The target is a MoaD family protein from Thermococcus sp. LS2, possibly a single domain of it: MKTVHLMYAGKVSEITGKLKEDIKIDDECTVYDLLKKLTMRYTPGFKKEVFDPEKAETMPDVIILINGSIVRDFNKKLNDGDFVSILQAVSGG

The starting binder is an antibody Fv, comprising a heavy and a light variable domain: VH: QVQLQESGPGLVKPSETLSLTCTVSGGSIDEFIWTWIRQPPGKGLEWIGYIDLFGITLYNPSLKSRVTISVDTSKSQFSLKLSSVTAADTAVYYCATSDFRDPLLSHALDVWGHGTTVTVSS VL: DIQMTQSPSSVSASVGDRVTITCRASQGIDSDLAWYQQKPGKAPKLLIYAASYLQSGVPSRFSGSGSGTDFTLTISSLQPEDFATYYCQQVYYAPPTFGQGTKVEIK

Backbone model:
Amino acid sequence: MKTVHLMYAGKVSEITGKLKEDIKIDDECTVYDLLKKLTMRYTPGFKKEVFDPEKAETMPDVIILINGSIVRDFNKKLNDGDFVSILQAVSGG
Amino acid sequence: QVQLQESGPGLVKPSETLSLTCTVSGGSIDEFIWTWIRQPPGKGLEWIGYIDLFGITLYNPSLKSRVTISVDTSKSQFSLKLSSVTAADTAVYYCATSDFRDPLLSHALDVWGHGTTVTVSS
Amino acid sequence: DIQMTQSPSSVSASVGDRVTITCRASQGIDSDLAWYQQKPGKAPKLLIYAASYLQSGVPSRFSGSGSGTDFTLTISSLQPEDFATYYCQQVYYAPPTFGQGTKVEIK
């Protein structure tokens, strides 16, 4: 079992109701698997505004960071102690 | 050491917009989370909202329709605007910072400004 | 919003006393709790973060404990400079919320 540290910003914090969250994951959990779990936990807002598990896509303005680096390949496995940031960039309009 | 100082008008008329600035020195404004807190006379602390290093904001739902927080990195300043004020908005206003990248510190506020009093009165 | 309920509302104590302040969250917040000290006319000062970690420069007579919903701030031997109001704050749920405060007064 691994633990990842989720950090939410702005609208994503409004959807989850939380500023942060620690989640236990199995050794084979990928970024996709984590995002799917969050989608099921925070239904329906997370699917609507953040991540569609059927398309395996985030909404266009959503950024996923792992340890400060942008992640675009959701098939990557997560490591114990990873900091996963989920944020929705707000461009000036 | 990061230092914060609030500034702005001490007296605001009802229905007008309260506008405050926090000036940041001793650090870079794009390295931290920048938070506004207020404290009505003789009462407890209320979190207003933040702006982060990406320009992303989060506001207290009780104030969201009236609040705007923004940053001017060229002046090392961030600001608070609160529209349509009433006597209930009379308070000491603080700016404060946290480094949310430290998982233990997170959103705890480790540096505070000195506070500026805003009175809403005719 | 998560309610943070502090007890007692005030405590009257003498220099050298052990003082205990409690803070209860209306839902579990893991260990994402901070304690602040505020003196009249001054900004709050961070004492404790993550329930039990002492902020740099804070005297070791201050300690924090707890997780979930029940948290405690302890001052092991009260000093004259410790007469102040103390606030807890949860930083787990949005929005972060403060307790209503506990005033520590000279007996």
């Amino acid at each position: 079992m691994k633990t990842v540290h989720l950090m939410y910003a702005g609208k994503v914090s409004e959807i989850t109701g939380k500023l942060k969250e620690d989640i236990k994951i199995d050794d084979e959990c990928t970024v996709y698997d984590l995002l799917k779990k969050l989608t099921m936990r925070y239904t329906p807002g997370f699917k609507k505004e953040v991540f569609d598990p059927e398309k395996a896509e985030t909404m266009p303005d959503v950024i996923i960071l792992i340890n400060g680096s942008i992640v675009r390949d959701f098939n990557k496995k997560l490591n114990d102690g990873d900091f996963v940031s989920i944020l929705q960039a707000v461009s000036g309009g | 050491q990061v230092q914060l100082q609030e500034s702005g008008p001490g007296l605001v008329k009802p229905s007008e917009t309260l506008s405050l600035t926090c000036t940041v020195s001793g650090g870079s404004i794009d390295e931290f989370i920048w938070t506004w807190i207020r404290q009505p006379p003789g009462k407890g602390l209320e979190w207003i909202g933040y702006i982060d290093l990406f320009g992303i904001t989060l506001y207290n739902p009780s104030l969201k329709s009236r609040v705007t927080i923004s940053v001017d990195t060229s002046k090392s300043q961030f600001s608070l605007k609160l529209s349509s004020v009433t006597a209930a908005d009379t308070a000491v206003y603080y700016c404060a910072t946290s480094d949310f990248r430290d998982p233990l510190l997170s959103h705890a506020l480790d540096v505070w400004g000195h506070g500026t009093t805003v009175t809403v009165s005719s | 919003d998560i309610q943070m309920t502090q007890s007692p509302s005030s405590v009257s104590a003498s220099v050298g006393d052990r003082v205990t302040i409690t803070c209860r969250a209306s839902q579990g917040i893991d260990s994402d709790l901070a304690w602040y000290q505020q003196k009249p006319g001054k900004a709050p000062k961070l004492l404790i973060y993550a329930a039990s970690y002492l902020q740099s420069g804070v005297p070791s007579r201050f300690s924090g404990s707890g997780s979930g919903t029940d948290f405690t701030l302890t001052i092991s031997s009260l000093q004259p400079e410790d007469f102040a109001t103390y606030y807890c704050q949860q930083v787990y749920y949005a929005p972060p919320t403060f307790g209503q405060g506990t005033k520590v007064e000279i007996k």

The site spans target strands carrying Ala9, Lys20, Phe83 and Leu87, loop residues Gly10 and Gly17 to Leu19, and the helical residues Ser13 and Glu14. In the starting complex, heavy CDR-H2 lies against Ala9, Gly10 and Leu87, heavy CDR-H3 reaches Leu19, Lys20 and Phe83, and light CDR-L3 runs along Gly17 to Glu21. Salt bridges join heavy Lys64 to target Glu14 and light Asp32 to target Lys20.

Antibody residues are labelled heavy or light and numbered sequentially along each chain, without an antibody numbering scheme; all other residues belong to the target. Every structure and outcome here is a computational prediction, and none has been checked by experiment. Each step makes one substitution in the parent sequence, meaning the best design up to that point, and is compared with it.

Step 1 changes heavy leucine 58 to arginine in CDR-H2, where the leucine rests against the target's Gly10, Ser13 and Glu14. The modelled interface deteriorates sharply, and the substitution is dropped. No reliable binding arrangement emerges for the variant. Although Glu14 might seem a natural partner for arginine, it already pairs with heavy Lys64, and a long, charged side chain may be hard to accommodate against the helix.

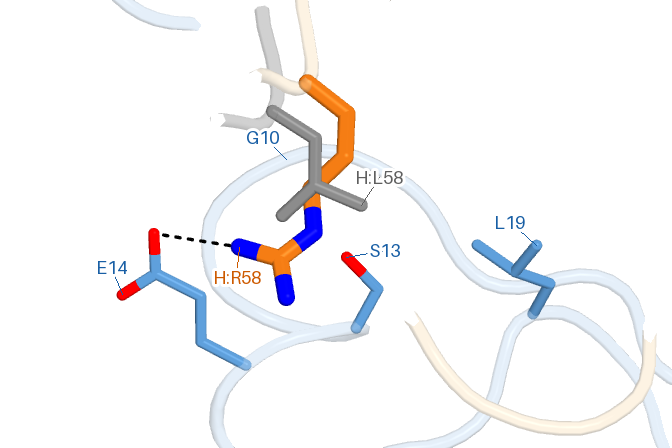
Heavy leucine 58 to arginine beside target Gly10, Ser13 and Glu14, with the old side chain in gray, the new one in orange and target residues in blue. Dashes in these pictures mark polar contacts in a single prediction; the description keeps to bonds found in a majority of the models.

In step 2, heavy tyrosine 50 to glutamine replaces a CDR-H2 residue that hydrogen bonds to the backbone of target Gly10. The variant comes out far behind in the prediction and is discarded. Its placement on the target is uncertain. Glutamine can also form hydrogen bonds, but it probably lacks the reach and rigidity with which the tyrosine ring presents its hydroxyl.

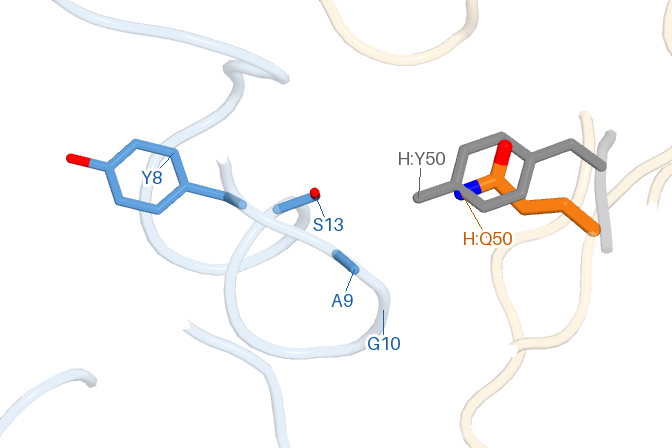
Heavy tyrosine 50 to glutamine, with target Tyr8, Ala9, Gly10 and Ser13.

Step 3 substitutes heavy leucine 58 to glycine, removing the side chain that covers Gly10, Ser13 and Glu14. The variant performs about as well as the parent sequence in silico and is not adopted. The glycine makes no persistent target contact. Elsewhere, heavy Phe54 picks up Ile63 and heavy Pro103 picks up His5, while heavy Ile56 loses Leu87. The leucine's packing thus appears dispensable, and the arginine result more likely reflects added bulk or charge.

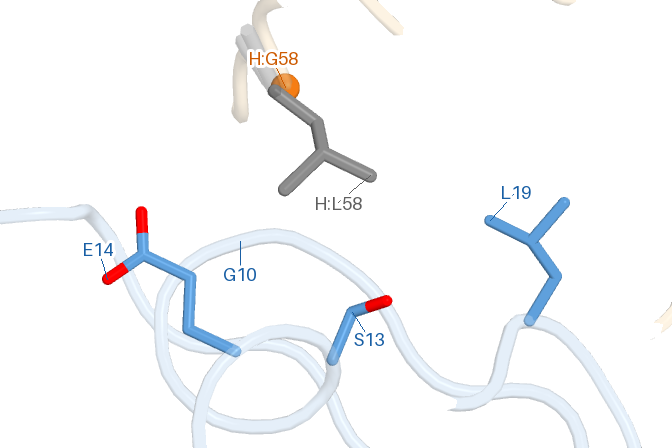
Heavy leucine 58 to glycine, with target Gly10, Ser13, Glu14 and Leu19.

Step 4 moves to CDR-H3 with heavy serine 106 to threonine. The serine only grazes target Lys20. The modelled interface improves, and this variant becomes the parent sequence. Threonine packs against Met7, and its backbone hydrogen bonds to Lys20; heavy Pro103 also gains His5, while heavy Ile56 loses Ala89. The added methyl group plausibly offers the methionine some nonpolar surface, and the branched side chain may steady the loop in a shape suited to the hydrogen bond.

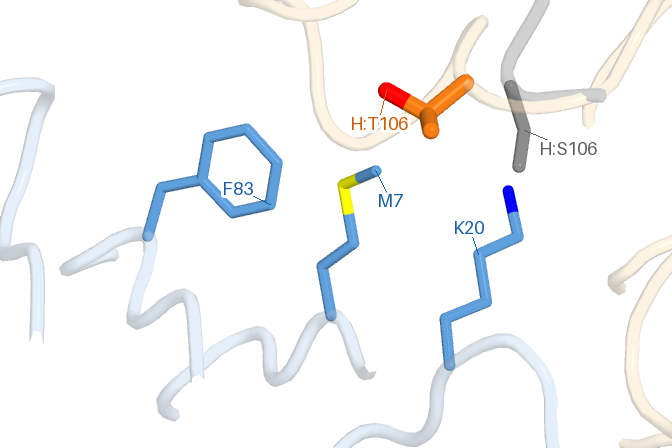
Heavy serine 106 to threonine, with target Met7, Lys20 and Phe83.

In the same loop, step 5 makes heavy proline 103 to asparagine. The proline lies against His5 and Phe83 and forms a backbone hydrogen bond to Lys20. The variant is predicted to bind much worse, so proline stays. Asparagine retains only marginal contact with Phe83. Heavy Phe100 and heavy Thr106 both lose Met7, and the latter also loses its bond to Lys20, which now bonds to the backbone of heavy Leu105. These scattered changes suggest that proline shapes the loop as well as supplying a nonpolar ring for two aromatic target residues.

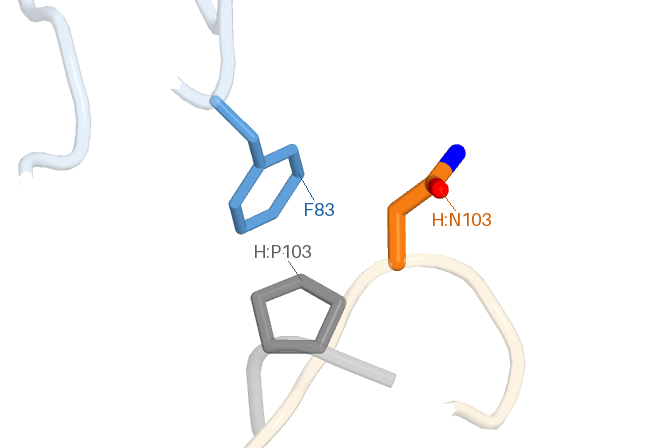
Heavy proline 103 to asparagine near target Phe83, with the old binder overlaid on the new pose.

Step 6 takes the neighbouring heavy aspartate 102 to tyrosine, at a position that just brushes target Phe83. This variant underperforms badly in silico and is set aside. The tyrosine finds no lasting partner on the target, and heavy Pro103 loses His5. So small a contact change hardly explains the result; the aspartate may help to hold the CDR-H3 turn in shape.

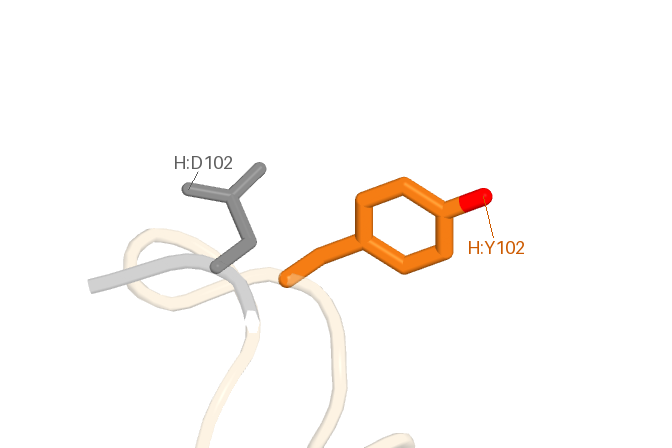
Heavy aspartate 102 to tyrosine, with no target residue near enough to be drawn.

Step 7 is heavy threonine 106 to tryptophan, replacing the residue that contacts Met7 and bonds through its backbone to Lys20. The variant comes out behind in the prediction, and threonine is retained. Tryptophan preserves both interactions, so the contacts do not account for the decline. Taken with the serine result, this suggests that a small branched group fits here better than either a smaller side chain or a large ring.

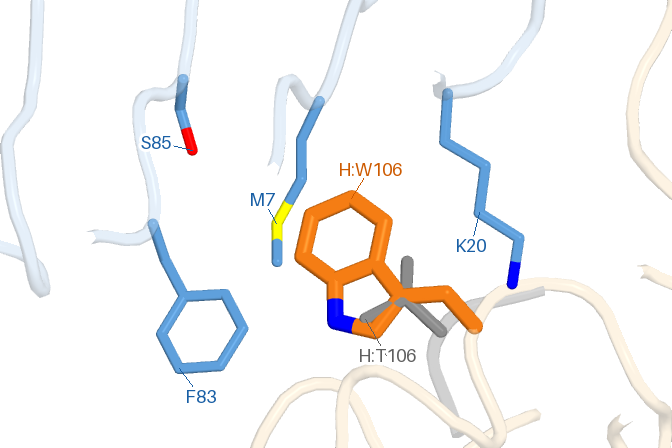
Heavy threonine 106 to tryptophan, with target Met7, Lys20, Phe83 and Ser85.

Step 8 alters CDR-L3 by light tyrosine 93 to glutamate. The tyrosine lies along target Lys18. Predicted binding is far worse, and the parent sequence stands. The variant has no well-defined position on the target, so there is no evidence of a new salt bridge. An aromatic face against the lysine's hydrocarbon stem may be worth more than an opposite charge, since exposed ion pairs compete with water.

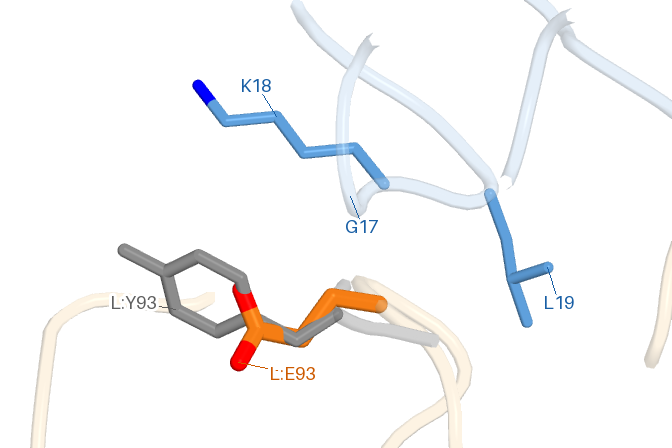
Light tyrosine 93 to glutamate, with target Gly17, Lys18 and Leu19.

Step 9 tests heavy tyrosine 50 to asparagine, again exchanging the residue that bonds to the Gly10 backbone. The modelled interface deteriorates severely, and tyrosine is kept. As with glutamine, the complex cannot be modelled with confidence. Asparagine is shorter still, and probably neither spans the distance to Gly10 nor fills the space left by the ring.

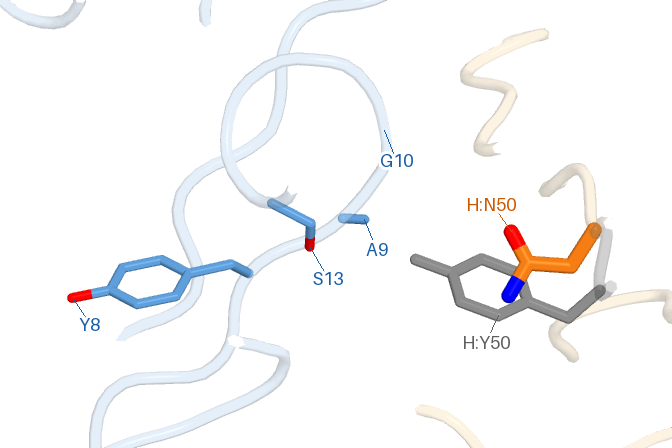
Heavy tyrosine 50 to asparagine, with target Tyr8, Ala9, Gly10 and Ser13.

In step 10, light alanine 94 to asparagine changes a CDR-L3 residue that touches Leu19 and shares a main-chain hydrogen bond with Gly17. The variant outperforms the parent sequence in silico and replaces it. Asparagine keeps the Gly17 bond, though the Leu19 contact is absent from this model, and heavy Ile56 regains Ala89. No new side-chain interaction explains the gain. Asparagine is common in turns and may favor the local backbone shape.

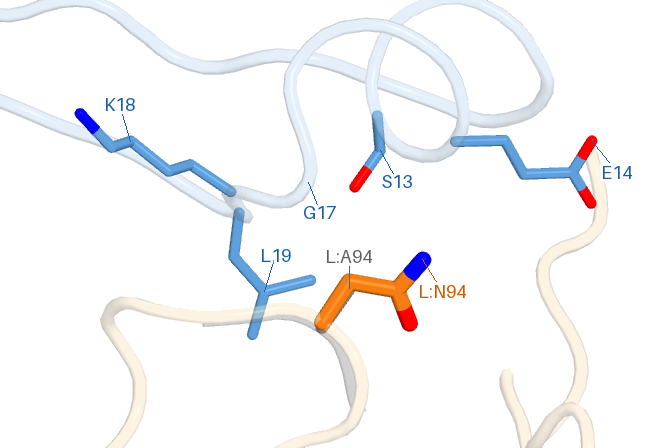
Light alanine 94 to asparagine, with target Ser13, Glu14, Gly17, Lys18 and Leu19.

Step 11 introduces heavy phenylalanine 100 to tyrosine in CDR-H3, where the ring sits against Met7 and Leu65. The prediction is essentially unchanged, and phenylalanine remains. Tyrosine keeps Met7 but not Leu65, and heavy Ile56 loses Ala89. The ring's contact with the methionine may be what counts, with the hydroxyl adding nothing evident.

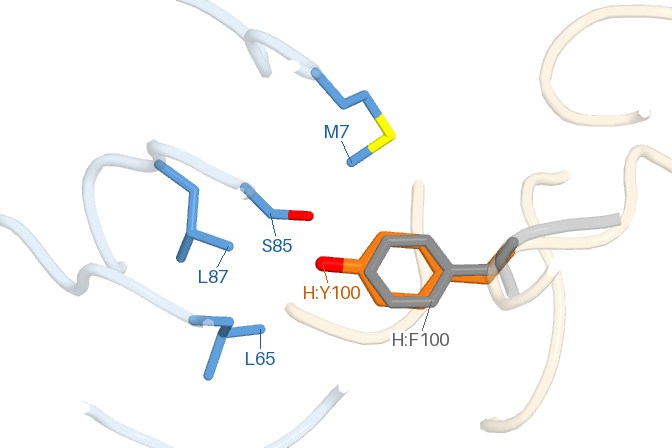
Heavy phenylalanine 100 to tyrosine, with target Met7, Leu65, Ser85 and Leu87.

Step 12 makes light valine 91 to tryptophan at a CDR-L3 position in only slight contact with Leu19 and Lys20. The variant falls far behind in the prediction and is not carried forward. No dependable model of the complex results. Weak contact need not mean spare room: the indole may crowd the neighbouring antibody loops or the target segment they grip.

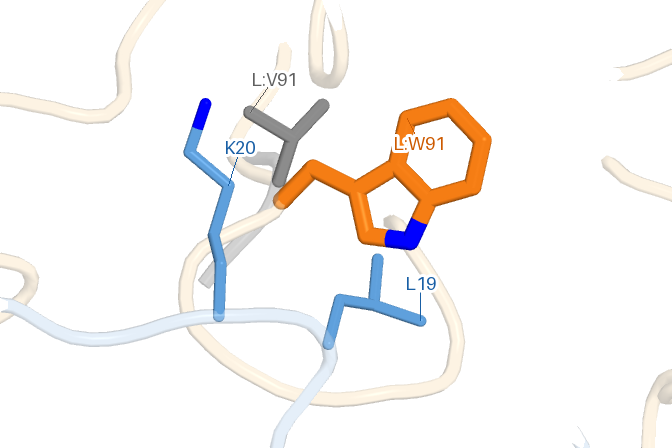
Light valine 91 to tryptophan near target Leu19 and Lys20, with the variant overlaid on the earlier design's pose.

Step 13 is heavy aspartate 52 to methionine in CDR-H2, where the aspartate scarcely reaches target Ala9. The variant is predicted to bind better and becomes the parent sequence. The new side chain packs against Met7, and heavy Phe54 trades Leu65 for Ile63. The likely benefit is twofold: a charge is removed from beside the nonpolar surface of Met7, Ala9 and Leu87, and a flexible hydrophobic chain can settle onto it.

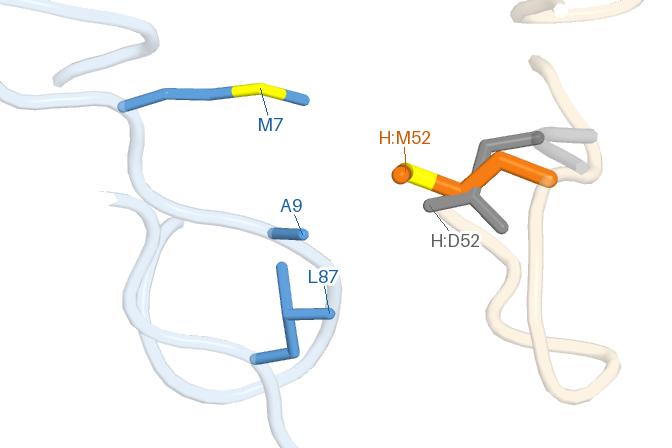
Heavy aspartate 52 to methionine, with target Met7, Ala9 and Leu87.

One position along, step 14 changes heavy leucine 53 to phenylalanine. The leucine makes glancing contact with Leu65. The modelled interface holds about level, so the substitution is not taken up. Phenylalanine does reach Leu87, but heavy Phe54 and heavy Ile56 lie on that part of the surface already, which may leave little to gain.

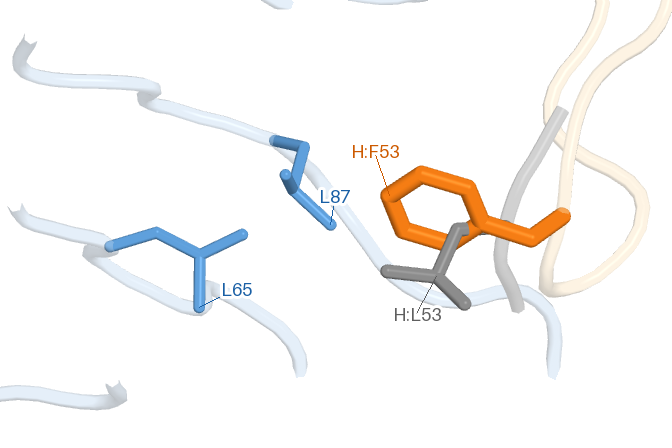
Heavy leucine 53 to phenylalanine, with target Leu65 and Leu87.

Step 15 substitutes heavy tyrosine 50 to arginine, at the side chain that bonds to the main chain of Gly10. The variant underperforms by a wide margin in silico and is rejected. Arginine bonds to the Tyr8 backbone instead. Heavy His107 gains contacts with Met7 and Lys20 and a hydrogen bond to the Leu19 backbone, while heavy Leu58 loses Glu14 and heavy Thr106 loses its bond to Lys20. The new contacts evidently do not compensate. All three replacements at this position are consistent with a need for a rigid, neutral ring that directs a hydroxyl at Gly10.

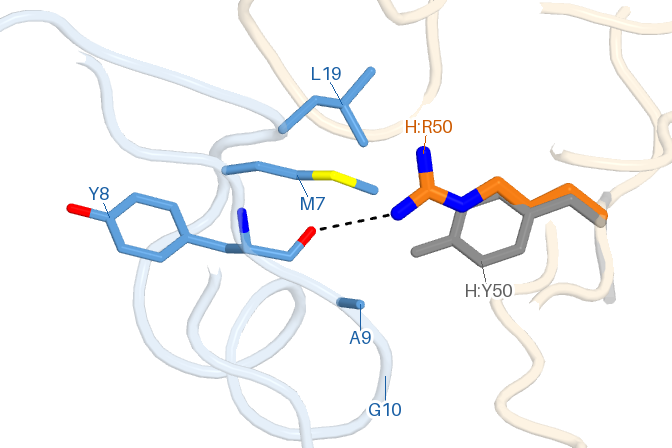
Heavy tyrosine 50 to arginine, with target Met7, Tyr8, Ala9, Gly10 and Leu19.

Step 16 shortens a CDR-H3 side chain through heavy arginine 101 to serine. The arginine only skims Phe83. Predicted binding stays about the same, and the parent sequence is unchanged. Serine is equally marginal to Phe83, suggesting that neither length nor positive charge contributes much here.

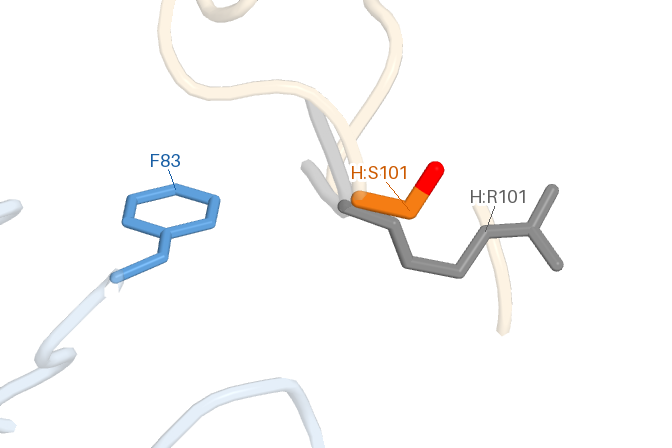
Heavy arginine 101 to serine, with target Phe83.

Step 17 makes heavy phenylalanine 100 to tryptophan. In the current parent sequence, this ring contacts Met7 alone. The variant comes out roughly even in the prediction and is not kept. Tryptophan touches both Met7 and Leu65. All three aromatic residues serve comparably at this position, which suggests that covering Met7 is sufficient and reaching Leu65 adds little.

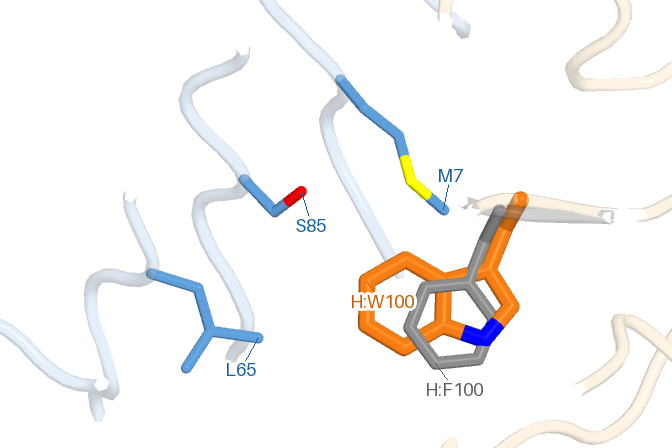
Heavy phenylalanine 100 to tryptophan, with target Met7, Leu65 and Ser85.

The best design overall is that of step 13, combining heavy serine 106 to threonine, light alanine 94 to asparagine and heavy aspartate 52 to methionine. It is predicted to bind far better than the starting antibody, and its interface is modelled with confidence. In this model, heavy Met52 and heavy Phe100 cover Met7, heavy Thr106 keeps its bond to Lys20 but no longer packs against Met7, and light Asn94 touches Leu19.

Its sequence is: VH: QVQLQESGPGLVKPSETLSLTCTVSGGSIDEFIWTWIRQPPGKGLEWIGYIMLFGITLYNPSLKSRVTISVDTSKSQFSLKLSSVTAADTAVYYCATSDFRDPLLTHALDVWGHGTTVTVSS VL: DIQMTQSPSSVSASVGDRVTITCRASQGIDSDLAWYQQKPGKAPKLLIYAASYLQSGVPSRFSGSGSGTDFTLTISSLQPEDFATYYCQQVYYNPPTFGQGTKVEIK

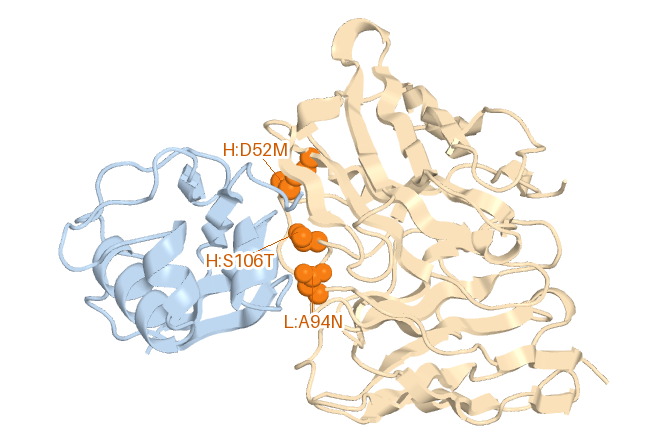
The whole final complex, with the target in pale blue, the binder in pale orange and side chains that differ from the start as orange spheres.

The predictions favor a binder that covers the target's nonpolar strand surface and hydrogen bonds to the adjoining loops. Around Met7, Ala9, Ile63 and Leu87, they favor methionine over aspartate at heavy 52, alongside heavy Phe54 and heavy Ile56, and accept any of the three aromatic residues tried at heavy 100. Gly10 calls for tyrosine at heavy 50. Near His5, Phe83 and Lys20, the preferred CDR-H3 has aspartate at heavy 102, proline at heavy 103 and a compact threonine at heavy 106. Along Gly17 to Glu21, the favored arrangement has tyrosine at light 93 and asparagine at light 94, with main-chain hydrogen bonds from light 92 and light 94. The salt bridges to Glu14 and Lys20 are present in the best design, though their contribution is untested.

The predictions disfavor polar or charged replacements for heavy Tyr50, loss of the heavy 103 proline, and large rings at heavy 102, heavy 106 or light 91. They also disfavor arginine at heavy 58 and glutamate at light 93, even though each lies beside an opposite charge on the target. Phenylalanine at heavy 53, glycine at heavy 58 and serine at heavy 101 are tolerated but bring no predicted advantage.